# Reading a minibinder interface on a Bet v I/Major latex protein domain

The starting design is a 63-residue minibinder of four helices, set against a Bet v I/Major latex protein domain-containing protein from Lamiales. Every structure and every effect on binding here is computed, and none is measured.

Target: MAVTKFTQEIKVKVSSKRLFKAFGTDAHTVLPKILPNLVKSVDILQGDGGPGTIRQTNFAAGAPHTYLKHKIEHLDAAKHVAKYSLIEGAVLGDKIEKIYYDQKYEDTSDGGCIVKIAGEYHTKGNFQVPEEEIKAHKDEALQTIKRVEEILLAHPDICA

Starting binder: SAREDLAILFFMGGASFRLRRLARKVRDDSEAAALLELLRENSGKSREELEELMERFFEERRR

Structure prediction before any mutation:
């Protein structure tokens, strides 16, 4: 089995608390609200939202896949650290067993935060994830985080 | 923009590497918007069906 690792840092203008809530602790209520044309619903299939929780995201019409399942590996609300694995989804296919994410949200002095992402593709055999795919993943994540930033800035009450 | 919407959709939806590679062939927002419409019209299709639809989408536009 092989592991392909990547890291990414994204500077945003919303606090670590707000982003940690949006993507972590409150994702099941927040994501369908702020991205209603993309996320139809988020279901807790197992667990209480803490470590061991299985969470299913169901996508709105037009998505290239109807659902994803994540396992919550670790969640630290005091330090705003979230660790989770993608365990079901079209991206896994026949070459990727899971994708692991370690995400940290660290406040900056200007009221924003830095999102620090350490990702791992756990692959079958000796398959190495091409650099082009890693770059695309990073660009897509950046655009997603920036879209959520924009919405949170426009709606100060969300994830307050 | 439509290109941003496409990127977010494919990221959030966990699209396969092949689907993502095909989506990266879009040249501008107009083409991205057309692709988003195609995906909406074919919501619920299998990964393989969507790959074939997207291949034909680009093949027709590149002829």
């Amino acid at each position: 089995m092989a592991v392909t690792k990547f890291t990414q840092e994204i500077k945003v203008k919303v606090s670590s608390k707000r982003l940690f809530k949006a993507f972590g602790t409150d994702a099941h209520t927040v994501l369908p609200k702020i991205l209603p044309n993309l996320v139809k619903s988020v279901d807790i299939l197992q667990g209480d939202g803490g470590p061991g929780t299985i969470r299913q995201t169901n996508f709105a019409a037009g998505a290239p896949h109807t659902y994803l399942k994540h396992k919550i590996e670790h969640l630290d609300a005091a330090k705003h650290v979230a660790k989770y694995s993608l365990i079901e989804g079209a991206v896994l296919g026949d070459k990727i067993e899971k994708i692991y994410y370690d995400q940290k949200y660290e406040d900056t002095s200007d009221g924003g935060c830095i999102v620090k992402i350490a990702g791992e593709y756990h692959t079958k055999g000796n398959f190495q994830v091409p650099e082009e795919e890693i770059k695309a993943h990073k660009d897509e994540a950046l655009q997603t985080i920036k879209r959520v930033e924009e919405i949170l800035l426009a709606h100060p009450d969300i994830c307050a | 923009s439509a290109r941003e919407d496409l990127a977010i959709l494919f990221f959030m939806g966990g699209a396969s590497f092949r689907l993502r590679r095909l989506a990266r062939k879009v040249r501008d927002d107009s083409e991205a918007a057309a692709l988003l419409e195609l995906l909406r019209e074919n919501s619920g299709k299998s990964r393989e069906e969507l790959e074939e639809l997207m291949e034909r989408f680009f093949e027709e536009r590149r002829r």

The binder's helix 1 lays Ile8, Phe11 and Met12 against a target helix around Thr144, while binder Glu4 and Asp5 pair with target Arg147. Binder Leu9, Phe10, Ala15 and Leu50 gather around target Pro64, in a loop that binder Leu39 and Ser43 also reach. From helix 2, binder Phe17 meets a hydrophobic patch around target Val91, and binder Arg20 and Arg24 face target glutamates.

Each variant carries one binder substitution and is compared with the reference, the best design so far.

## 1. p.Arg47Lys

What follows when lysine replaces arginine in helix 4?

Prediction: The variant is predicted to bind more tightly and becomes the reference. Binder Arg47 has no stable target contact, whereas Lys47 grazes target Ala90, and binder Leu9 gains packing on target Gly62. The slimmer side chain may fit better beside the target loop, though such small changes explain little.

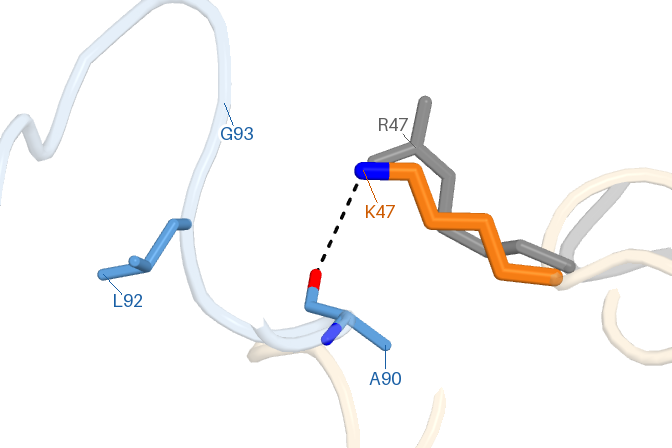
The binder's p.Arg47Lys is shown with the old side chain in gray, the new one in orange, and target Ala90, Leu92 and Gly93 in blue. Here and below, any dashes link polar atoms that lie close in one sampled model; only those that persist from model to model count as bonds in the text.

## 2. p.Gly44Ala

How does a methyl group fare in the loop between helices 3 and 4?

Prediction: Predicted affinity decreases, and the reference stands. Neither residue holds a target contact, but neighboring binder Ser43 loses its hydrogen bond to the backbone of target Gly62. Glycine may permit a turn that alanine strains.

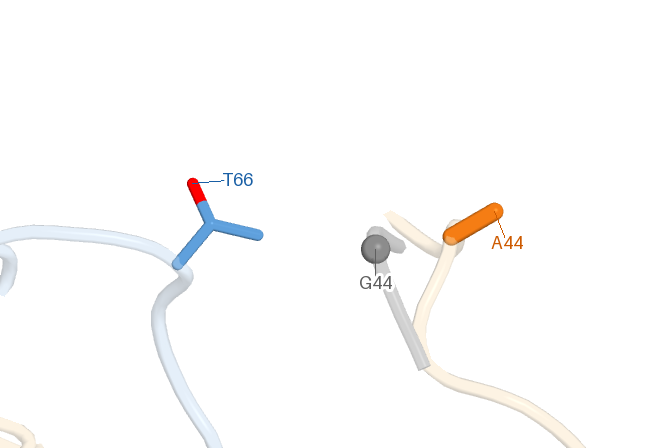
The binder's p.Gly44Ala is shown with target Thr66.

## 3. p.Arg20Tyr

What does an aromatic ring do in place of this helix 2 arginine?

Prediction: The variant is far inferior by the score and is set aside. Binder Arg20 forms a salt bridge with target Glu140; with Tyr20, the complex cannot be placed reliably, so no new contacts can be described. Losing a positive charge opposite an acidic surface is a plausible cause, as is the ring's bulk.

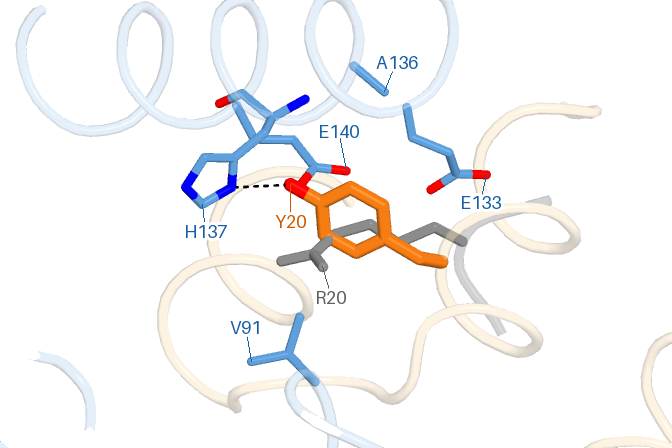
The binder's p.Arg20Tyr is shown with target Val91, Glu133, Ala136, His137 and Glu140.

## 4. p.Ala7Arg

Does a long, positive side chain in helix 1 change matters?

Prediction: Predicted affinity is about the same, so Ala7 stays. Binder Ala7 rests on target Gln143, while Arg7 packs against target Glu140 and forms a salt bridge with it. Binder Met12 gains target Leu35, and binder Leu9 loses target Gly62. An exposed ion pair may barely repay the cost of shedding water and immobilizing a long side chain.

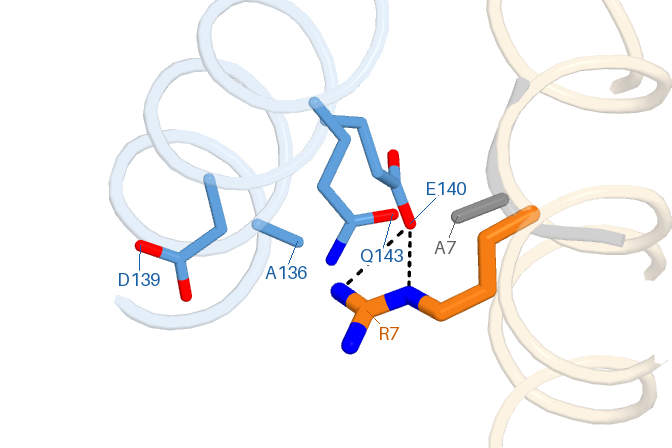
The binder's p.Ala7Arg is shown with target Ala136, Asp139, Glu140 and Gln143.

## 5. p.Leu19Ala

What happens when this helix 2 leucine is trimmed?

Prediction: The variant is predicted to bind more weakly, and Leu19 is retained. Binder Leu19 only brushes target Pro64, and Ala19 has no lasting contact. Although binder Ile8 gains target Leu38, binder Leu9 and Ala15 both lose target Pro64, and Leu9 also loses target Gly62. Leu19 probably supports the residues around the proline.

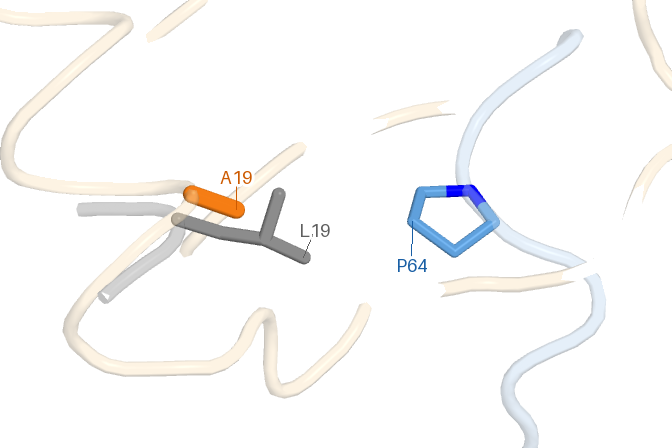
The binder's p.Leu19Ala is shown with target Pro64.

## 6. p.Glu4His

What does histidine do near the start of helix 1?

Prediction: Predicted affinity decreases sharply, leaving the reference unchanged. In the reference, binder Glu4 lies only lightly against target Gln143 and Arg147; His4 packs on Gln143 and hydrogen-bonds to it. These contacts do not explain the drop. Glu4 does pair with Arg147 in the starting model, so the lost negative charge may matter.

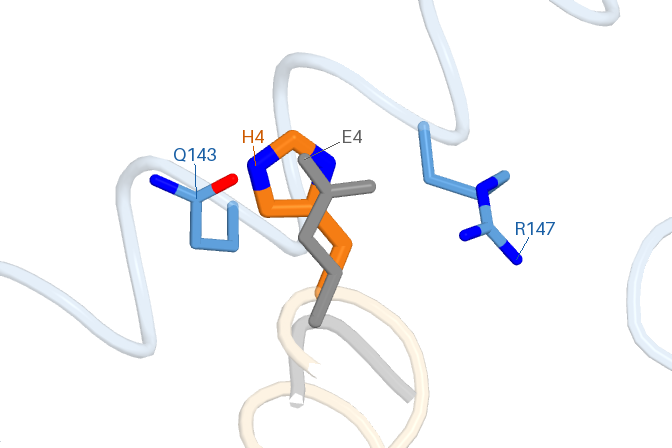
The binder's p.Glu4His is shown with target Gln143 and Arg147.

## 7. p.Gly13Ser

How does a small polar side chain fare at the end of helix 1?

Prediction: This variant is superior by the score and becomes the reference, carrying Lys47 with it. Binder Gly13 skims target Phe59, His65 and Leu68, whereas Ser13 packs against target Phe59 and Pro64. Binder Leu9 loses target Gly62. Serine seems to fill a small gap, with no hydrogen bond to the target evident.

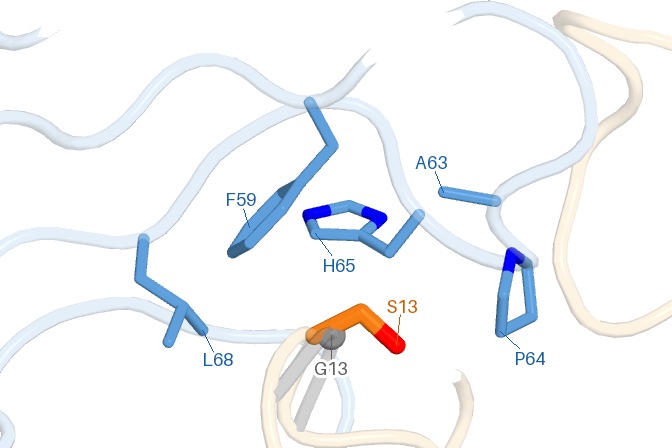
The binder's p.Gly13Ser is shown with target Phe59, Ala63, Pro64, His65 and Leu68.

## 8. p.Phe17Pro

What comes of placing proline early in helix 2?

Prediction: The variant is predicted to bind much more weakly and is dropped. Binder Phe17 packs against target Val91, Ile96, Tyr121, Phe127, Val129 and Glu133; Pro17 keeps only Val91. Its compact ring cannot span this largely hydrophobic patch, which probably accounts for much of the loss.

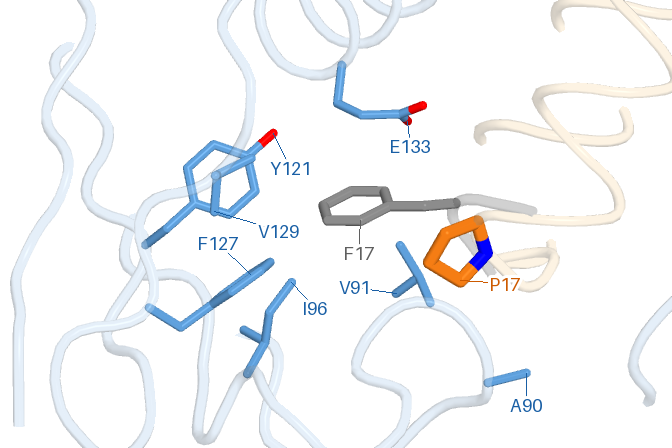
The binder's p.Phe17Pro is shown with target Ala90, Val91, Ile96, Tyr121, Phe127, Val129 and Glu133.

## 9. p.Ser43Tyr

What is the effect of a large aromatic residue in the loop after helix 3?

Prediction: The score is essentially unchanged, and Ser43 stays. Binder Ser43 packs on target Ala61 and hydrogen-bonds to the backbone of target Gly62. Tyr43 bonds instead to the backbone of target Phe59 and covers target Ala60, Ala61 and Thr66. Binder Leu9 regains target Gly62, while binder Ala15 loses target Pro64. The gains and losses appear to cancel.

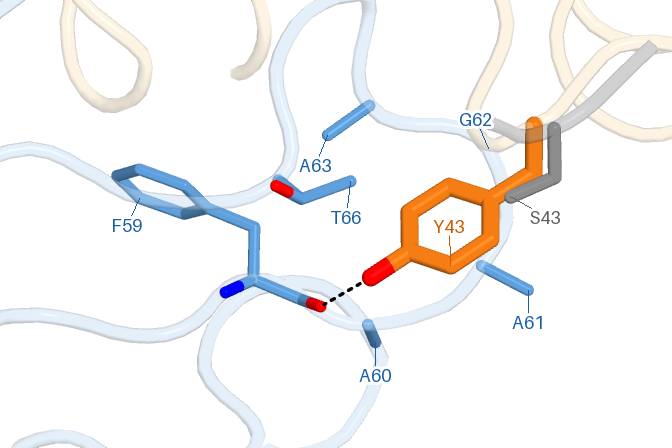
The binder's p.Ser43Tyr is shown with target Phe59, Ala60, Ala61, Gly62, Ala63 and Thr66.

## 10. p.Ala7Arg

How does arginine at position 7 fare now that the binder has Ser13?

Prediction: Again, predicted affinity hardly moves, and the reference stands. Binder Ala7 grazes target Glu140 and Gln143, while Arg7 packs and forms a salt bridge with Glu140. Binder Arg24 also pairs with that glutamate, but binder Phe11 loses target Thr144. Extra charges may add little where binder Arg20 already supplies a partner.

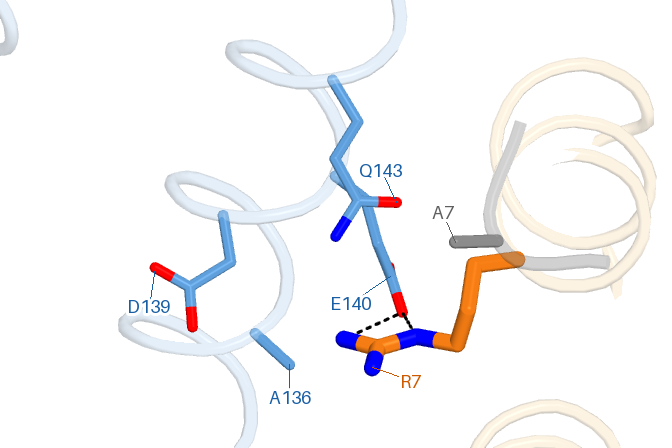
The binder's p.Ala7Arg is shown with target Ala136, Asp139, Glu140 and Gln143.

## 11. p.Leu9Ile

Does moving the branch point of a helix 1 side chain matter?

Prediction: Variant and reference are about level by the score, so Leu9 remains. Binder Leu9 packs on target Leu38, Ala63 and Pro64, and Ile9 keeps the first two. This suggests that contact with the proline from this position is dispensable.

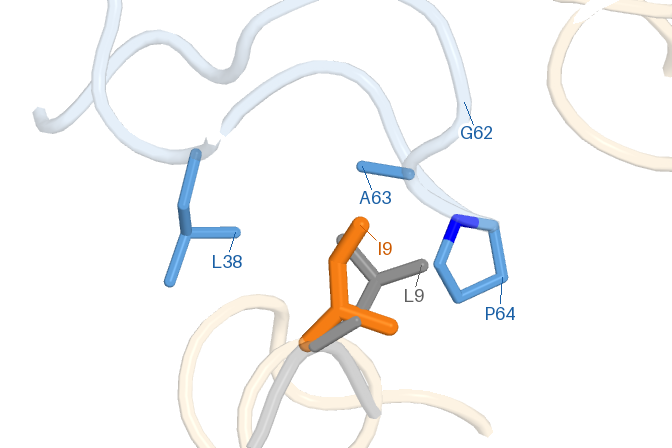
The binder's p.Leu9Ile is shown with target Leu38, Gly62, Ala63 and Pro64.

## 12. p.Arg21Lys

What happens when one positive residue replaces another at position 21 in helix 2?

Prediction: The variant is predicted to bind about as tightly and is not adopted. Binder Arg21 forms a salt bridge with target Glu133, while Lys21 makes only glancing contact with target Glu132 and Glu133. A positive charge nearby may suffice without a precise pairing.

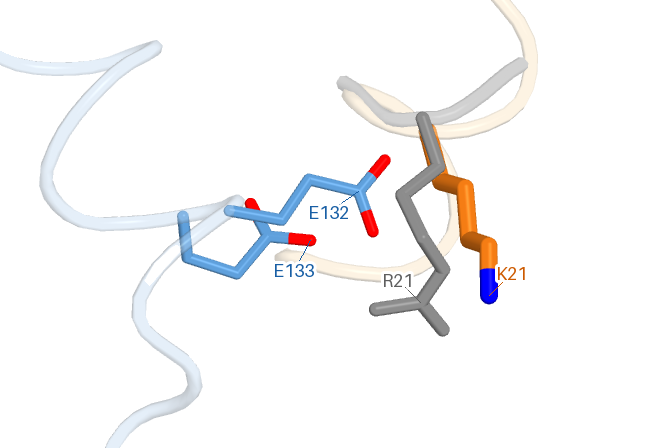
The binder's p.Arg21Lys is shown with target Glu132 and Glu133.

## 13. p.Leu9Ala

What if position 9 carries just a methyl group?

Prediction: Predicted affinity increases, and Ala9 joins Ser13 and Lys47 in the new reference. Binder Leu9 packs on target Leu38, Ala63 and Pro64, yet Ala9 only brushes Leu38 and Pro64, and binder Ser43 loses its hydrogen bond to target Gly62. These losses do not explain the gain. Perhaps leucine and the equally bulky isoleucine both crowd the site, and alanine lets the surfaces settle.

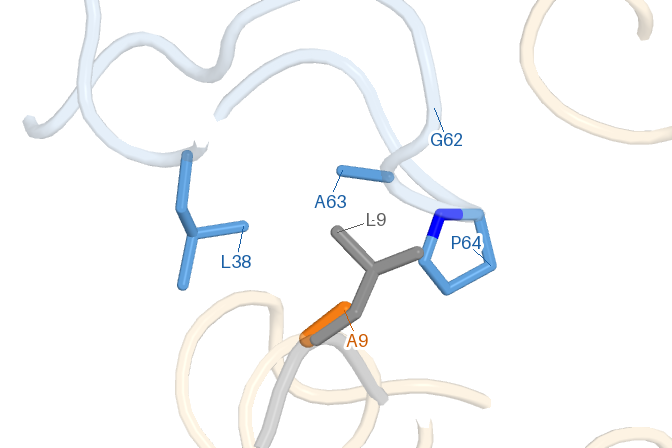
The binder's p.Leu9Ala is shown with target Leu38, Gly62, Ala63 and Pro64.

## 14. p.Phe17Pro

How does proline at position 17 fare alongside Ala9?

Prediction: The variant is once more far inferior by the score, and Phe17 stays. The binder's broad aromatic packing gives way to faint contact between Pro17 and target Val91 and Glu133. Binder Leu19 and Lys47 gain target His65, but Lys47 loses its hydrogen bond to the backbone of target Ala90. The shifted contacts apparently cannot compensate for the vacated patch.

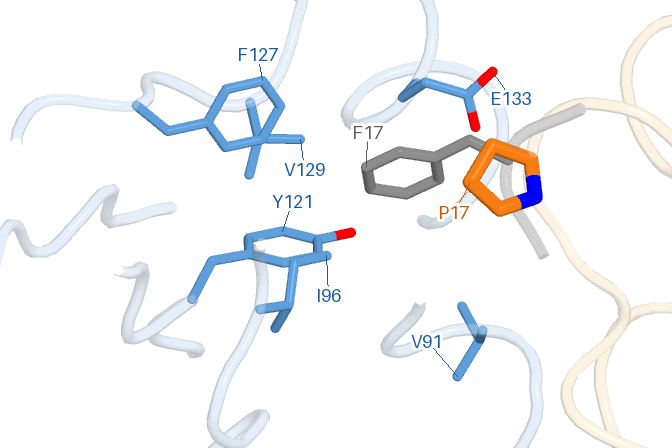
The binder's p.Phe17Pro is shown with target Val91, Ile96, Tyr121, Phe127, Val129 and Glu133.

## 15. p.Arg18Lys

What does exchanging arginine for lysine do at position 18 in helix 2?

Prediction: There is no appreciable change in predicted affinity, and the reference stands. Neither binder Arg18 nor Lys18 keeps contact with the target. The swap preserves the charge away from the interface, which is consistent with its neutral effect.

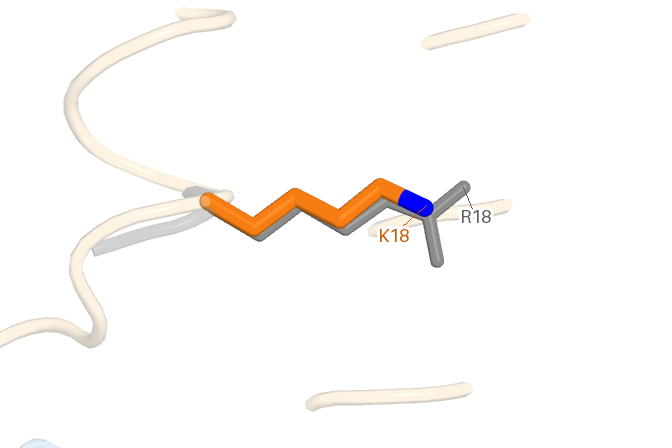
The binder's p.Arg18Lys is shown with no target residue near enough to draw.

## 16. p.Phe11Thr

What follows when threonine replaces this helix 1 phenylalanine?

Prediction: Predicted affinity decreases steeply, so Phe11 is kept. Binder Phe11 lies across target His137, Glu140, Ala141 and Thr144; Thr11 packs only on Glu140 and hydrogen-bonds to it. Binder Met12 gains target Leu35 and binder Arg24 pairs with Glu140, but binder Phe17 loses target Tyr121 and binder Lys47 loses its bond to target Ala90. The new polar contacts seem a poor substitute for the ring's broad surface.

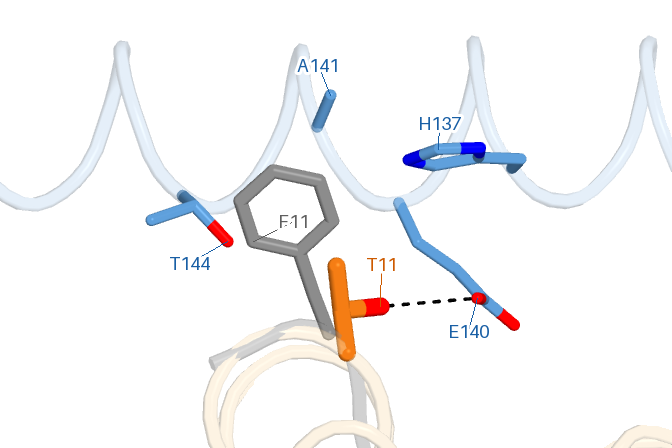
The binder's p.Phe11Thr is shown with target His137, Glu140, Ala141 and Thr144.

## 17. p.Phe17Tyr

What does a hydroxyl group on the ring at position 17 do?

Prediction: The variant is predicted to bind more weakly and is set aside. Binder Tyr17 keeps most of Phe17's packing and adds a hydrogen bond to target Tyr121, but loses target Phe127. Burying a hydroxyl in this nonpolar patch may cost more than the bond returns.

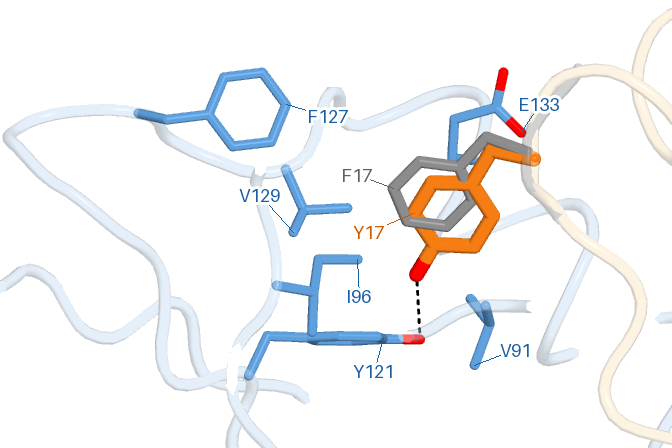
The binder's p.Phe17Tyr is shown with target Val91, Ile96, Tyr121, Phe127, Val129 and Glu133.

## The resulting design and what the target favors

The best design is variant 13, which carries p.Leu9Ala + p.Gly13Ser + p.Arg47Lys. It is far superior to the starting design by the score, and its interface is modelled with confidence.

Final binder: SAREDLAIAFFMSGASFRLRRLARKVRDDSEAAALLELLRENSGKSKEELEELMERFFEERRR

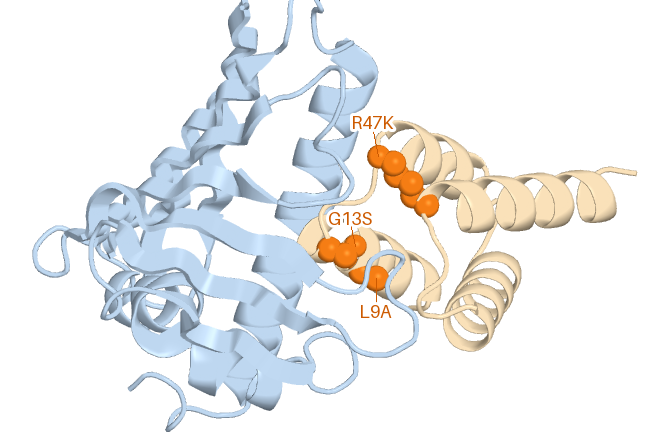
The whole final complex shows the target in pale blue, the binder in pale orange, and the side chains that differ from the start as orange spheres.

The predictions favor two phenylalanines as the binder's anchors: Phe11 against the target helix from His137 to Thr144, and Phe17 in the patch around target Val91, Ile96 and Phe127. They also favor complementary charges, with binder Glu4 facing target Arg147 and binder Arg20 facing target Glu140.

Near target Phe59 and Pro64, small side chains do best among those tried, with alanine at binder position 9 and serine at 13. Binder Leu19 and Gly44 appear to support this region indirectly. Lysine is favored at binder position 47, where it bonds to the backbone of target Ala90 in the final model, while the substitutions tried at 7, 18, 21 and 43 make little difference.

The predictions disfavor shrinking either anchor, adding a hydroxyl to Phe17, removing the charge at binder position 4 or 20, and placing alanine at 19 or 44. On this target, an extra hydrogen bond or salt bridge does not by itself raise predicted affinity, and the favored binder is one that keeps its aromatic packing and matched charges intact.